# Editing a nanobody against the mRNA interferase MqsR

The target is MqsR from Burkholderiaceae, an RNA-cleaving toxin of a bacterial toxin–antitoxin system. The site on it combines a helical surface with a neighboring loop whose backbone is open to hydrogen bonding. The structures and binding effects described here are all predicted, and none is measured.

Target sequence: MEKRTPHCKLLRIKALIETGKVRLTTSAVVGARQLGFTEREALDVVMSLTDLDFHKSMTTYADHTIWQDVYRPFTVHGDVYLKLTVIDGVLIVSFKER

Starting nanobody: QVKLEESGGGSVQTGGSLRLTCAASGRTDSLLAMGWFRQAPGKEREFVSGINLAGGRSGYADSVKGRFTISRDNAKNTVDLQMNSLKPEDTAIYYCAALRNKLVLTSPENYDYWGQGTQVTVSS

This is the structural model for those sequences.
């Protein structure tokens, strides 16, 4: 399922990062590094998002009750595709080149 | 402190071309990136194009891809926007902007310095 509005407000996403309730997927760590970002800088990209970077929200393949917010910012290292998912109060970050 | 001055705006018919130039002066060595935004009457300011000043990597809004080209000249401290195949929908005030320490170039909130804007009018 897809929708054109964010499932989770950026204010909450950024608060989860600031309180350390965040995990980068293994592929996000690798993808960010290949683009030239450290892990901290990958999180700083998320902290710099605005609603203008939002693309869509969609449910996960495995669980249609879990929504992922997709952002497509242009960064200093090029276009990035971000998926942001909140599960049990923890932000899961997927980060790759677009 | 950095100052930005735009030039090259004007009026052109549909299908025409314009070249905008943004000249940066002052502490330009502090800048990471520069970009172009535009604002049509009654609309919000939107990202047009941006360029990383260190490596020259550039990006574009979908609405201008293939028609607009951003480039830089480090010797002159200028950034240009070549606008081809102009449409009436491109009519707007175009603003140059520069940022120092944010990693996302698409959001106007991340930019520290702004030019005064230059009008571009595309007539049918």
């Amino acid at each position: 399922m897809e929708k054109r509005t964010p499932h989770c407000k950026l204010l909450r996403i950024k608060a989860l990062i600031e309180t350390g309730k965040v995990r980068l997927t293994t592929s996000a760590v690798v993808g960010a590094r290949q683009l030239g970002f450290t892990e901290r800088e990958a999180l700083d990209v998320v902290m710099s998002l605005t609603d203008l970077d939002f693309h869509k929200s969609m449910t996960t393949y495995a669980d249609h009750t879990i929504w992922q917010d997709v952002y497509r910012p242009f960064t200093v290292h090029g276009d990035v595709y971000l998926k942001l998912t909140v599960i049990d109060g923890v932000l899961i970050v997927s980060f790759k080149e677009r | 402190q950095v100052k930005l001055e735009e030039s090259g705006g004007g009026s052109v018919q549909t299908g025409g071309s314009l070249r905008l130039t943004c000249a940066a002066s002052g502490r330009t060595d502090s800048l990471l990136a520069m970009g172009w935004f535009r604002q049509a009457p009654g609309k919000e300011r939107e990202f047009v194009s941006g360029i990383n000043l260190a490596g020259g990597r550039s990006g574009y809004a979908d609405s201008v891809k293939g028609r607009f080209t951003i480039s830089r000249d480090n010797a002159k401290n200028t950034v240009d926007l070549q606008m081809n195949s102009l449409k009436p929908e491109d009519t707007a005030i175009y603003y140059c902007a520069a940022l120092r320490n944010k990693l996302v170039l698409t959001s106007p909130e991340n930019y520290d310095y702004w030019g005064q804007g230059t009008q571009v009018t595309v007539s049918s």

Residues are numbered sequentially along each chain, without an antibody numbering scheme. At the start, the binder's CDR3 loop lies across the site, with Leu103 and Leu105 pairing backbone to backbone with target Val76 and Phe74, while CDR2 meets target Val76 to Gly78. Each variant is built on and compared with the parent, the best design so far. All edits are in the binder.

## Leu105→Lys and Thr106→Arg

As a result of Leu105→Lys and Thr106→Arg, much predicted affinity is lost. In the parent, Leu105 rests against target Phe74, Thr75 and Val76, and binder Thr106 hydrogen-bonds to target Asp53 and the Phe74 backbone. The variant cannot be placed reliably on MqsR, which suggests that long, charged side chains suit this partly nonpolar stretch poorly.

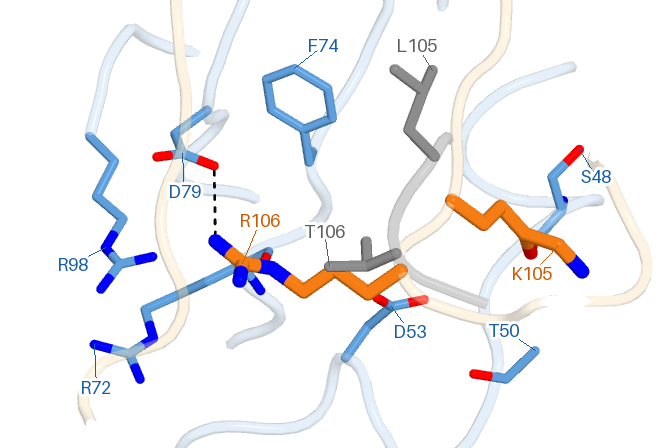
Leu105→Lys and Thr106→Arg near target Asp53 and Phe74, with old side chains gray, new ones orange and target residues blue. Only one of the repeated predictions is pictured each time, with dashes for its possible hydrogen bonds; a bond that most other predictions lack is treated as absent in the text.

## Gly50→Met and Glu109→Ser

With Gly50→Met and Glu109→Ser, the binder is predicted to grip the target less well. In CDR2, Met50 presses against target Phe74, which glycine only grazes. In CDR3, Ser109 gives up glutamate's faint contact with target Thr50. These contacts do not explain the decline, and the parent stays.

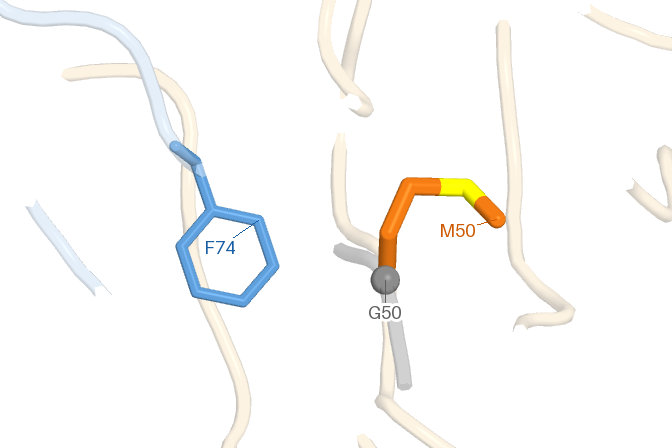
Gly50→Met beside target Phe74.

## Val104→Tyr and Ser107→Gly

Between the parent and the variant with Val104→Tyr and Ser107→Gly, the better predicted binder is the parent, by far. Its Val104 nestles among target Val45, Ser48 and Pro73, and its Ser107 hydrogen-bonds to target Thr50. No convincing bound arrangement emerges for the variant. Tyrosine may be too large for valine's niche, and glycine has no hydroxyl to offer.

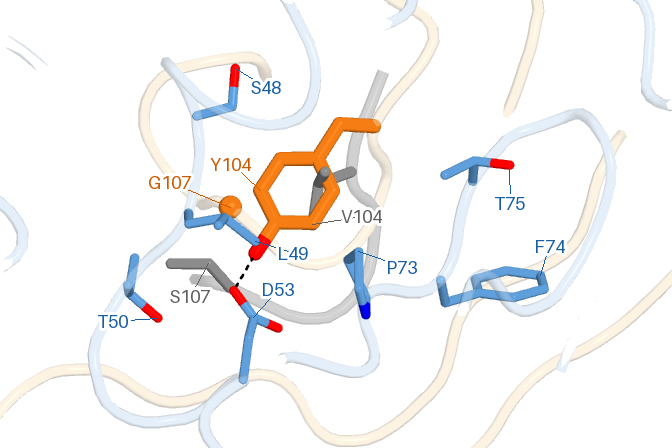
Val104→Tyr and Ser107→Gly with target Ser48, Thr50 and Pro73.

## Thr106→Trp and Ser107→Asn

Thr106→Trp with Ser107→Asn is strongly unfavorable for modelled binding. The edits replace the small hydroxyl-bearing residues that bond to target Asp53, Phe74 and Thr50, and the variant's position on the target becomes uncertain. This part of CDR3 may lie too close to the surface to admit an indole ring.

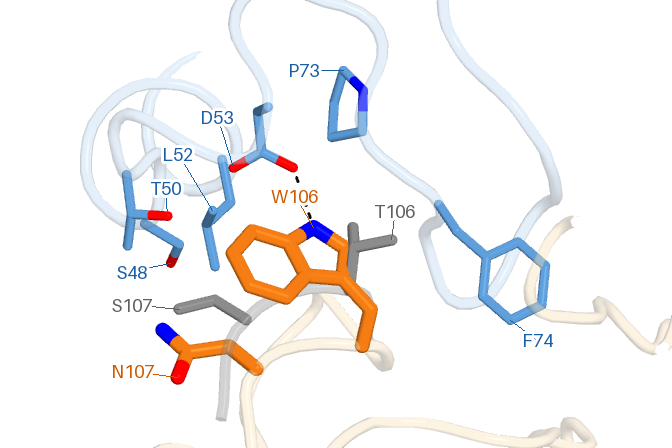
Thr106→Trp and Ser107→Asn near target Thr50, Asp53 and Phe74.

## Arg57→Thr and Pro108→Asp

After Arg57→Thr and Pro108→Asp, predicted affinity stays at about the parent's level. Binder Arg57 lies along target His77 and Gly78, whereas threonine meets target Phe74. Binder Asp108 loses proline's contact with target Leu52. Either these contacts matter little or the changes offset each other, and neither edit is carried forward.

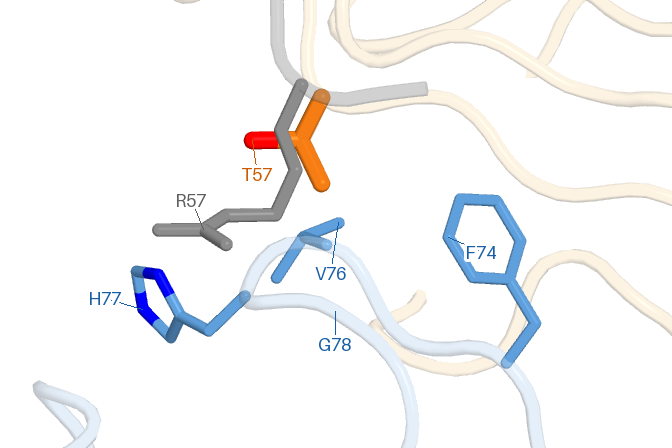
Arg57→Thr with target Phe74, His77 and Gly78.

## Val104→Tyr, Thr106→Ile and Ser107→His

Val104→Tyr, Thr106→Ile and Ser107→His result in a large loss of computed affinity. The parent's compact residues fit against target Val45 and Pro73 and bond to target Asp53 and Thr50, but the variant yields no trustworthy complex. Added bulk and the loss of the threonine and serine hydroxyls are both plausible causes.

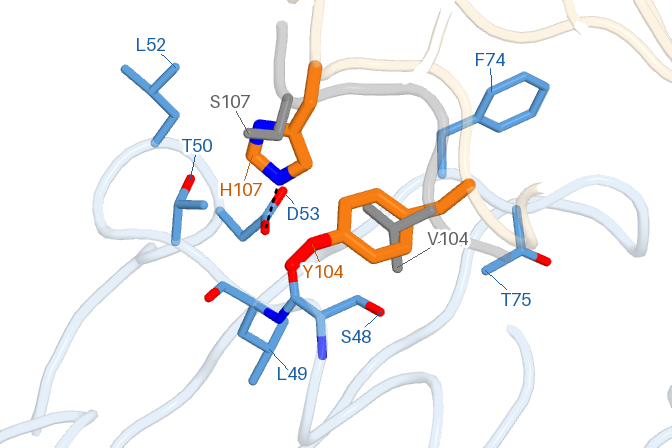
Val104→Tyr and Ser107→His near target Ser48, Thr50 and Asp53.

## Leu32→Ile and Gly59→Met

With Leu32→Ile and Gly59→Met, the binder is expected to grip the target better. In CDR2, Gly59 only brushes target Phe74, while methionine spreads over target Phe74, Val76 and Gly78. In CDR1, Ile32 makes a glancing contact with target Val76 that leucine lacks.

Elsewhere, binder Phe47 and Glu109 settle against target Phe74 and Thr50, respectively. Binder Lys65 no longer sits near the like charge of target Arg98, and binder Pro108 leaves target Leu52. Better cover of the nonpolar loop and less repulsion may both help. This variant becomes the parent.

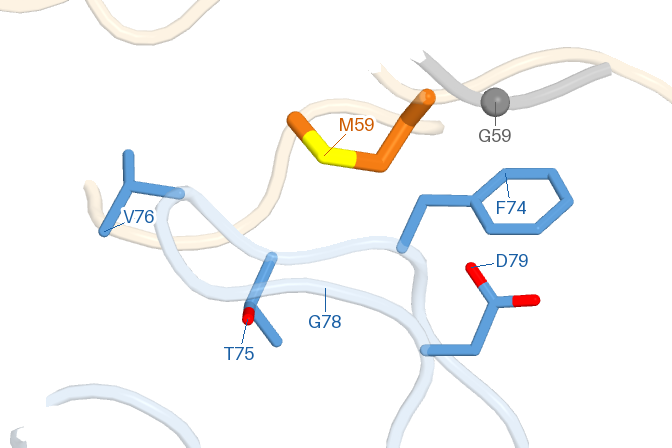
Gly59→Met beside target Phe74, Val76 and Gly78.

## Leu103→Tyr, Thr106→His and Ser107→Val

Of the new parent and the variant with Leu103→Tyr, Thr106→His and Ser107→Val, the parent is predicted to bind far better. Its Leu103 sits among target Phe37, Glu41, Asp44, Val45 and Val76, with backbone hydrogen bonds to target Ser48 and Val76. The variant finds no dependable placement. Tyrosine may overfill leucine's seat while the other edits disturb the bonds to target Asp53 and Thr50.

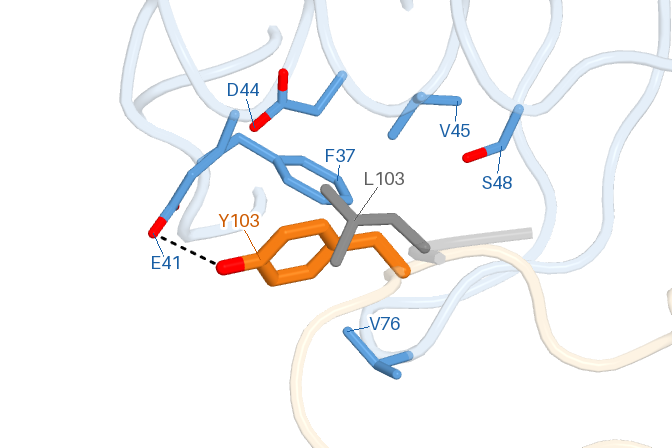
Leu103→Tyr among target Phe37, Glu41, Val45 and Val76.

## Arg100→Leu and Val104→Thr

Arg100→Leu with Val104→Thr is unfavorable for predicted binding. Binder Thr104 keeps valine's contacts with target Val45 and Ser48 and adds a hydrogen bond to the Ser48 backbone, but loses target Pro73. Binder position 100 has no lasting contact in either form, so any effect there is probably indirect. The contacts leave the cause unclear, and the parent is kept.

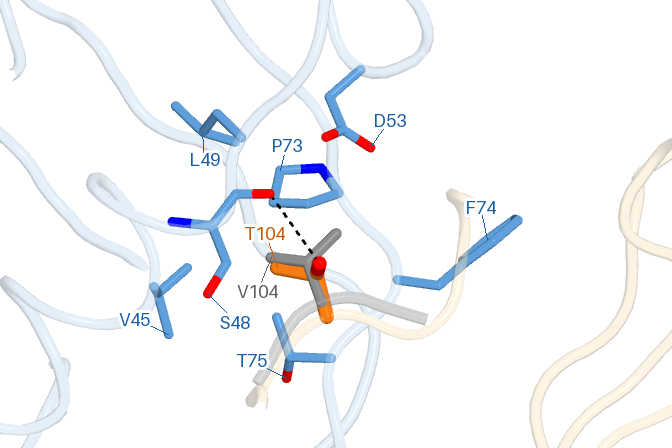
Val104→Thr with target Val45, Ser48 and Pro73.

## Leu105→Met and Thr106→Gly

After Leu105→Met and Thr106→Gly, computed affinity improves over the parent. Binder Met105 preserves leucine's backbone bond to target Phe74 and its contacts with target Phe74, Thr75 and Val76. Binder Gly106 gives up threonine's hydrogen bonds and merely skims target Phe74.

No new contact accounts for the gain. Glycine may let the backbone relax, or flexible methionine may fit more comfortably. Threonine's bonds are evidently dispensable here, and both edits pass into the parent.

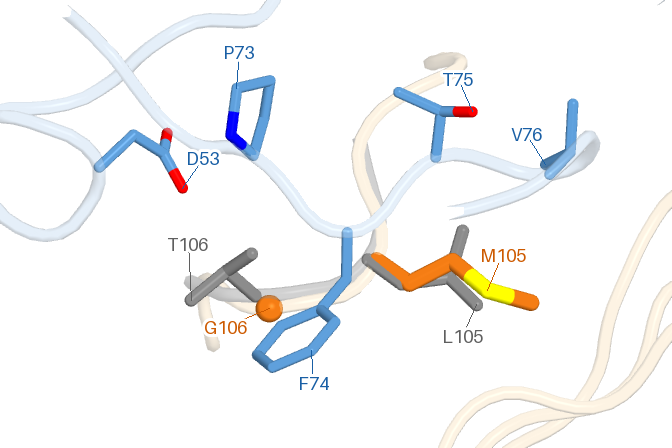
Leu105→Met and Thr106→Gly near target Asp53, Phe74, Thr75 and Val76.

## Asn52→His and Asn110→Gly

As a result of Asn52→His and Asn110→Gly, predicted affinity falls sharply. Binder Asn52 and Asn110 hydrogen-bond to the target backbone at Val76 and Ser48, respectively. Both bonds disappear, although histidine still touches target Val76. Binder Leu103 also loses its hold on target Asp44 and Ser48, and binder Ser107 its bond to target Thr50, so one or both asparagines may help seat CDR3.

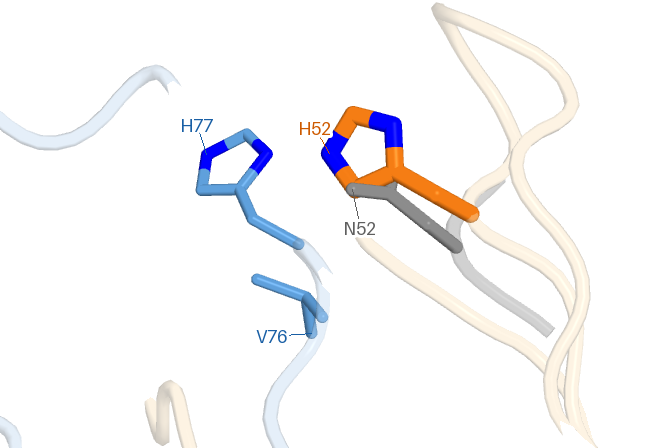
Asn52→His beside target Val76 and His77.

## Leu103→Asn, Val104→Tyr and Asn110→Ser

With Leu103→Asn, Val104→Tyr and Asn110→Ser, the modelled grip is far weaker. Binder Asn103 retains target Phe37 and Val76 but loses leucine's contacts along the helix. Binder Tyr104 leaves target Val45 and bonds to target Asp53, while binder Ser110 lacks the bond to target Ser48.

Binder Lys102 and Ser107 also disengage. Binder Asp62 gains a salt bridge to target Arg72, but binder Lys65 again nears target Arg98. The new polar contacts apparently cannot make up for a close fit against the helix.

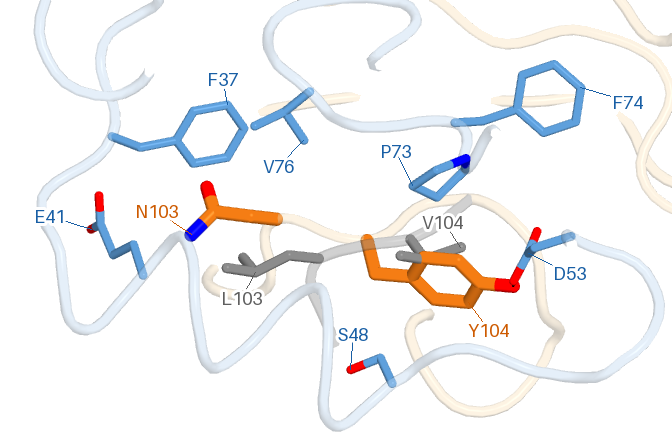
Leu103→Asn and Val104→Tyr with target Phe37, Ser48, Asp53 and Val76.

## Gly106→Phe and Asn110→Gln

Between the parent and the variant with Gly106→Phe and Asn110→Gln, the parent is by far the better predicted binder. Its Gly106 lies lightly by target Phe74, and its Asn110 bonds to target Ser48. The variant has no well-defined binding mode. A ring may crowd the loop, and glutamine's extra carbon may misplace the amide.

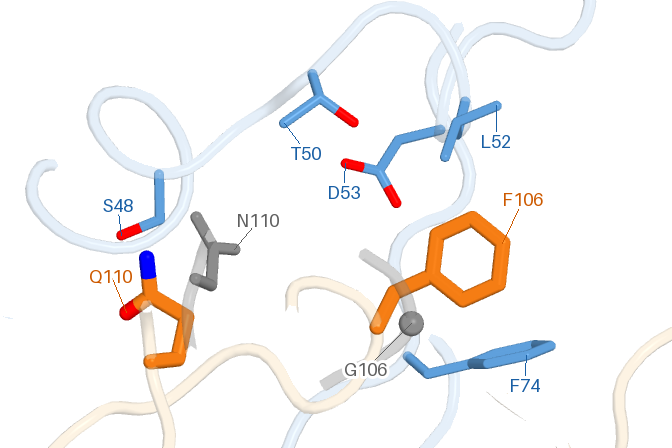
Gly106→Phe and Asn110→Gln near target Ser48, Asp53 and Phe74.

## Asn52→Arg and Arg57→Ser

Asn52→Arg with Arg57→Ser is unfavorable for computed binding. Binder Arg52 leans on target Val76 and His77 without asparagine's hydrogen bond. In this parent, Arg57 bonds to the backbone of target His77 and forms a salt bridge with target Glu97, whereas serine scarcely reaches target Val76. Those arginine bonds are absent from the starting design, which may be why the earlier Arg57→Thr variant is tolerated.

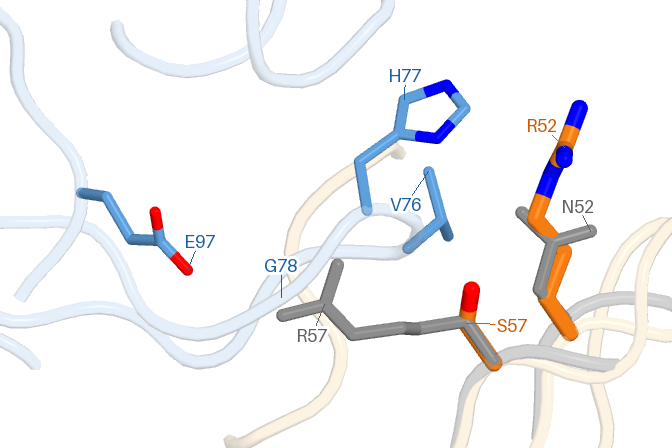
Asn52→Arg and Arg57→Ser with target Val76, His77 and Glu97.

## Ser58→Ala, Met59→Gly and Val104→Thr

After Ser58→Ala, Met59→Gly and Val104→Thr, expected affinity rises above the parent's. Binder Thr104, similar in shape to valine, loses target Val45 but adds a hydrogen bond to the target Ser48 backbone and this time keeps target Pro73. Binder position 58 makes no persistent contact before or after. Binder Gly59 surrenders methionine's contacts with target Phe74 and Gly78, and binder Met105 no longer rests against that phenylalanine.

The new bond may help, but Val104→Thr also appears in an earlier losing variant, so it cannot take the credit alone. All three edits are kept.

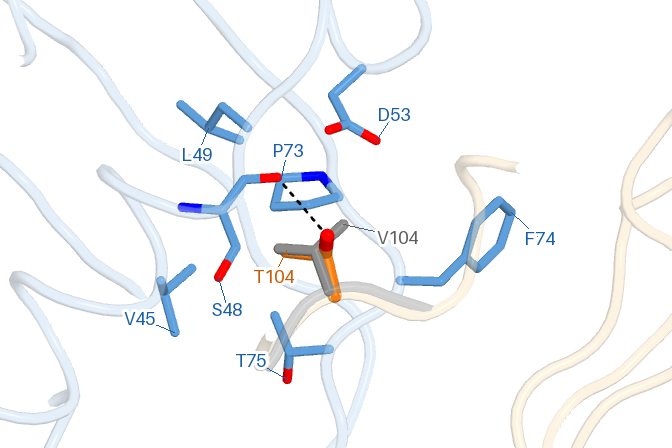
Val104→Thr beside target Val45, Ser48 and Pro73.

## Gly106→Val and Asn110→Leu

Gly106→Val and Asn110→Leu result in a steep loss of predicted affinity. Binder Val106 adds only a faint contact with target Asp53, and binder Leu110 touches target Ser48 without asparagine's hydrogen bond. Binder Leu103 and Met105 regain packing against target Phe37 and Phe74. However, binder Arg57 and Lys65 lose salt bridges to target Glu97 and Asp79, and binder Lys102 leaves target Ser48. The added nonpolar contact seems a poor exchange for these polar links.

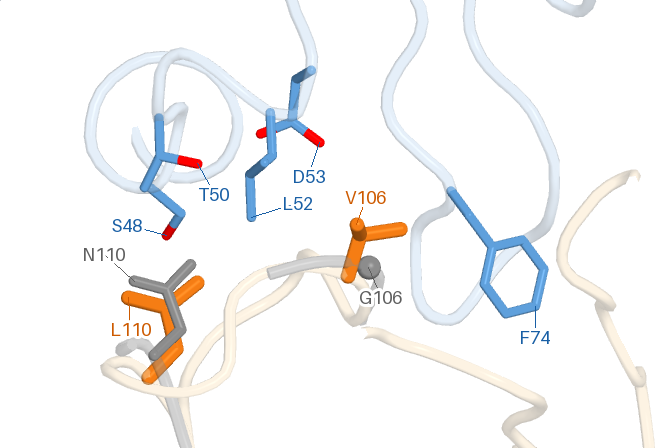
Gly106→Val and Asn110→Leu near target Ser48, Leu52, Asp53 and Phe74.

## The final design

The best design carries Leu32→Ile, Ser58→Ala, Val104→Thr, Leu105→Met and Thr106→Gly, with position 59 back at glycine. It is predicted to bind far better than the start, and its interface is modelled with confidence.

Final sequence: QVKLEESGGGSVQTGGSLRLTCAASGRTDSLIAMGWFRQAPGKEREFVSGINLAGGRAGYADSVKGRFTISRDNAKNTVDLQMNSLKPEDTAIYYCAALRNKLTMGSPENYDYWGQGTQVTVSS

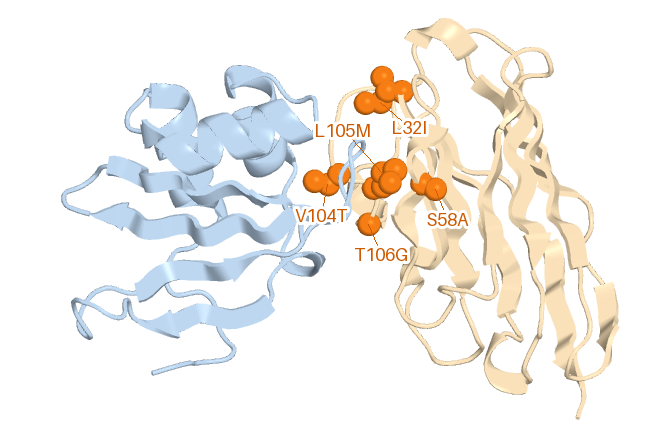
The final complex, with MqsR pale blue, the binder pale orange and side chains that differ from the start as orange spheres.

## What MqsR wants from a binder

Because every variant combines edits, preferences at single positions are inferences. The predictions favor a CDR3 whose backbone at 103 and 105 pairs with target Val76 and Phe74. They favor leucine at binder position 103 against the helix, compact threonine or valine at 104, nonpolar methionine or leucine at 105, and glycine at 106, at least alongside Met105.

Around this core, the predictions favor short polar side chains: binder Asn52, Ser107 and Asn110, bonding to target Val76, Thr50 and Ser48, respectively. Binder Phe47 covers target Phe74, and the positive charges of binder Arg57 and Lys65 meet target Glu97 and Asp79.

The variants with the poorest predicted binding put tyrosine at 104, put bulky or hydrophobic side chains at 106, or replace Leu103, Ser107 or Asn110. These are the changes to avoid, even when they bring new contacts.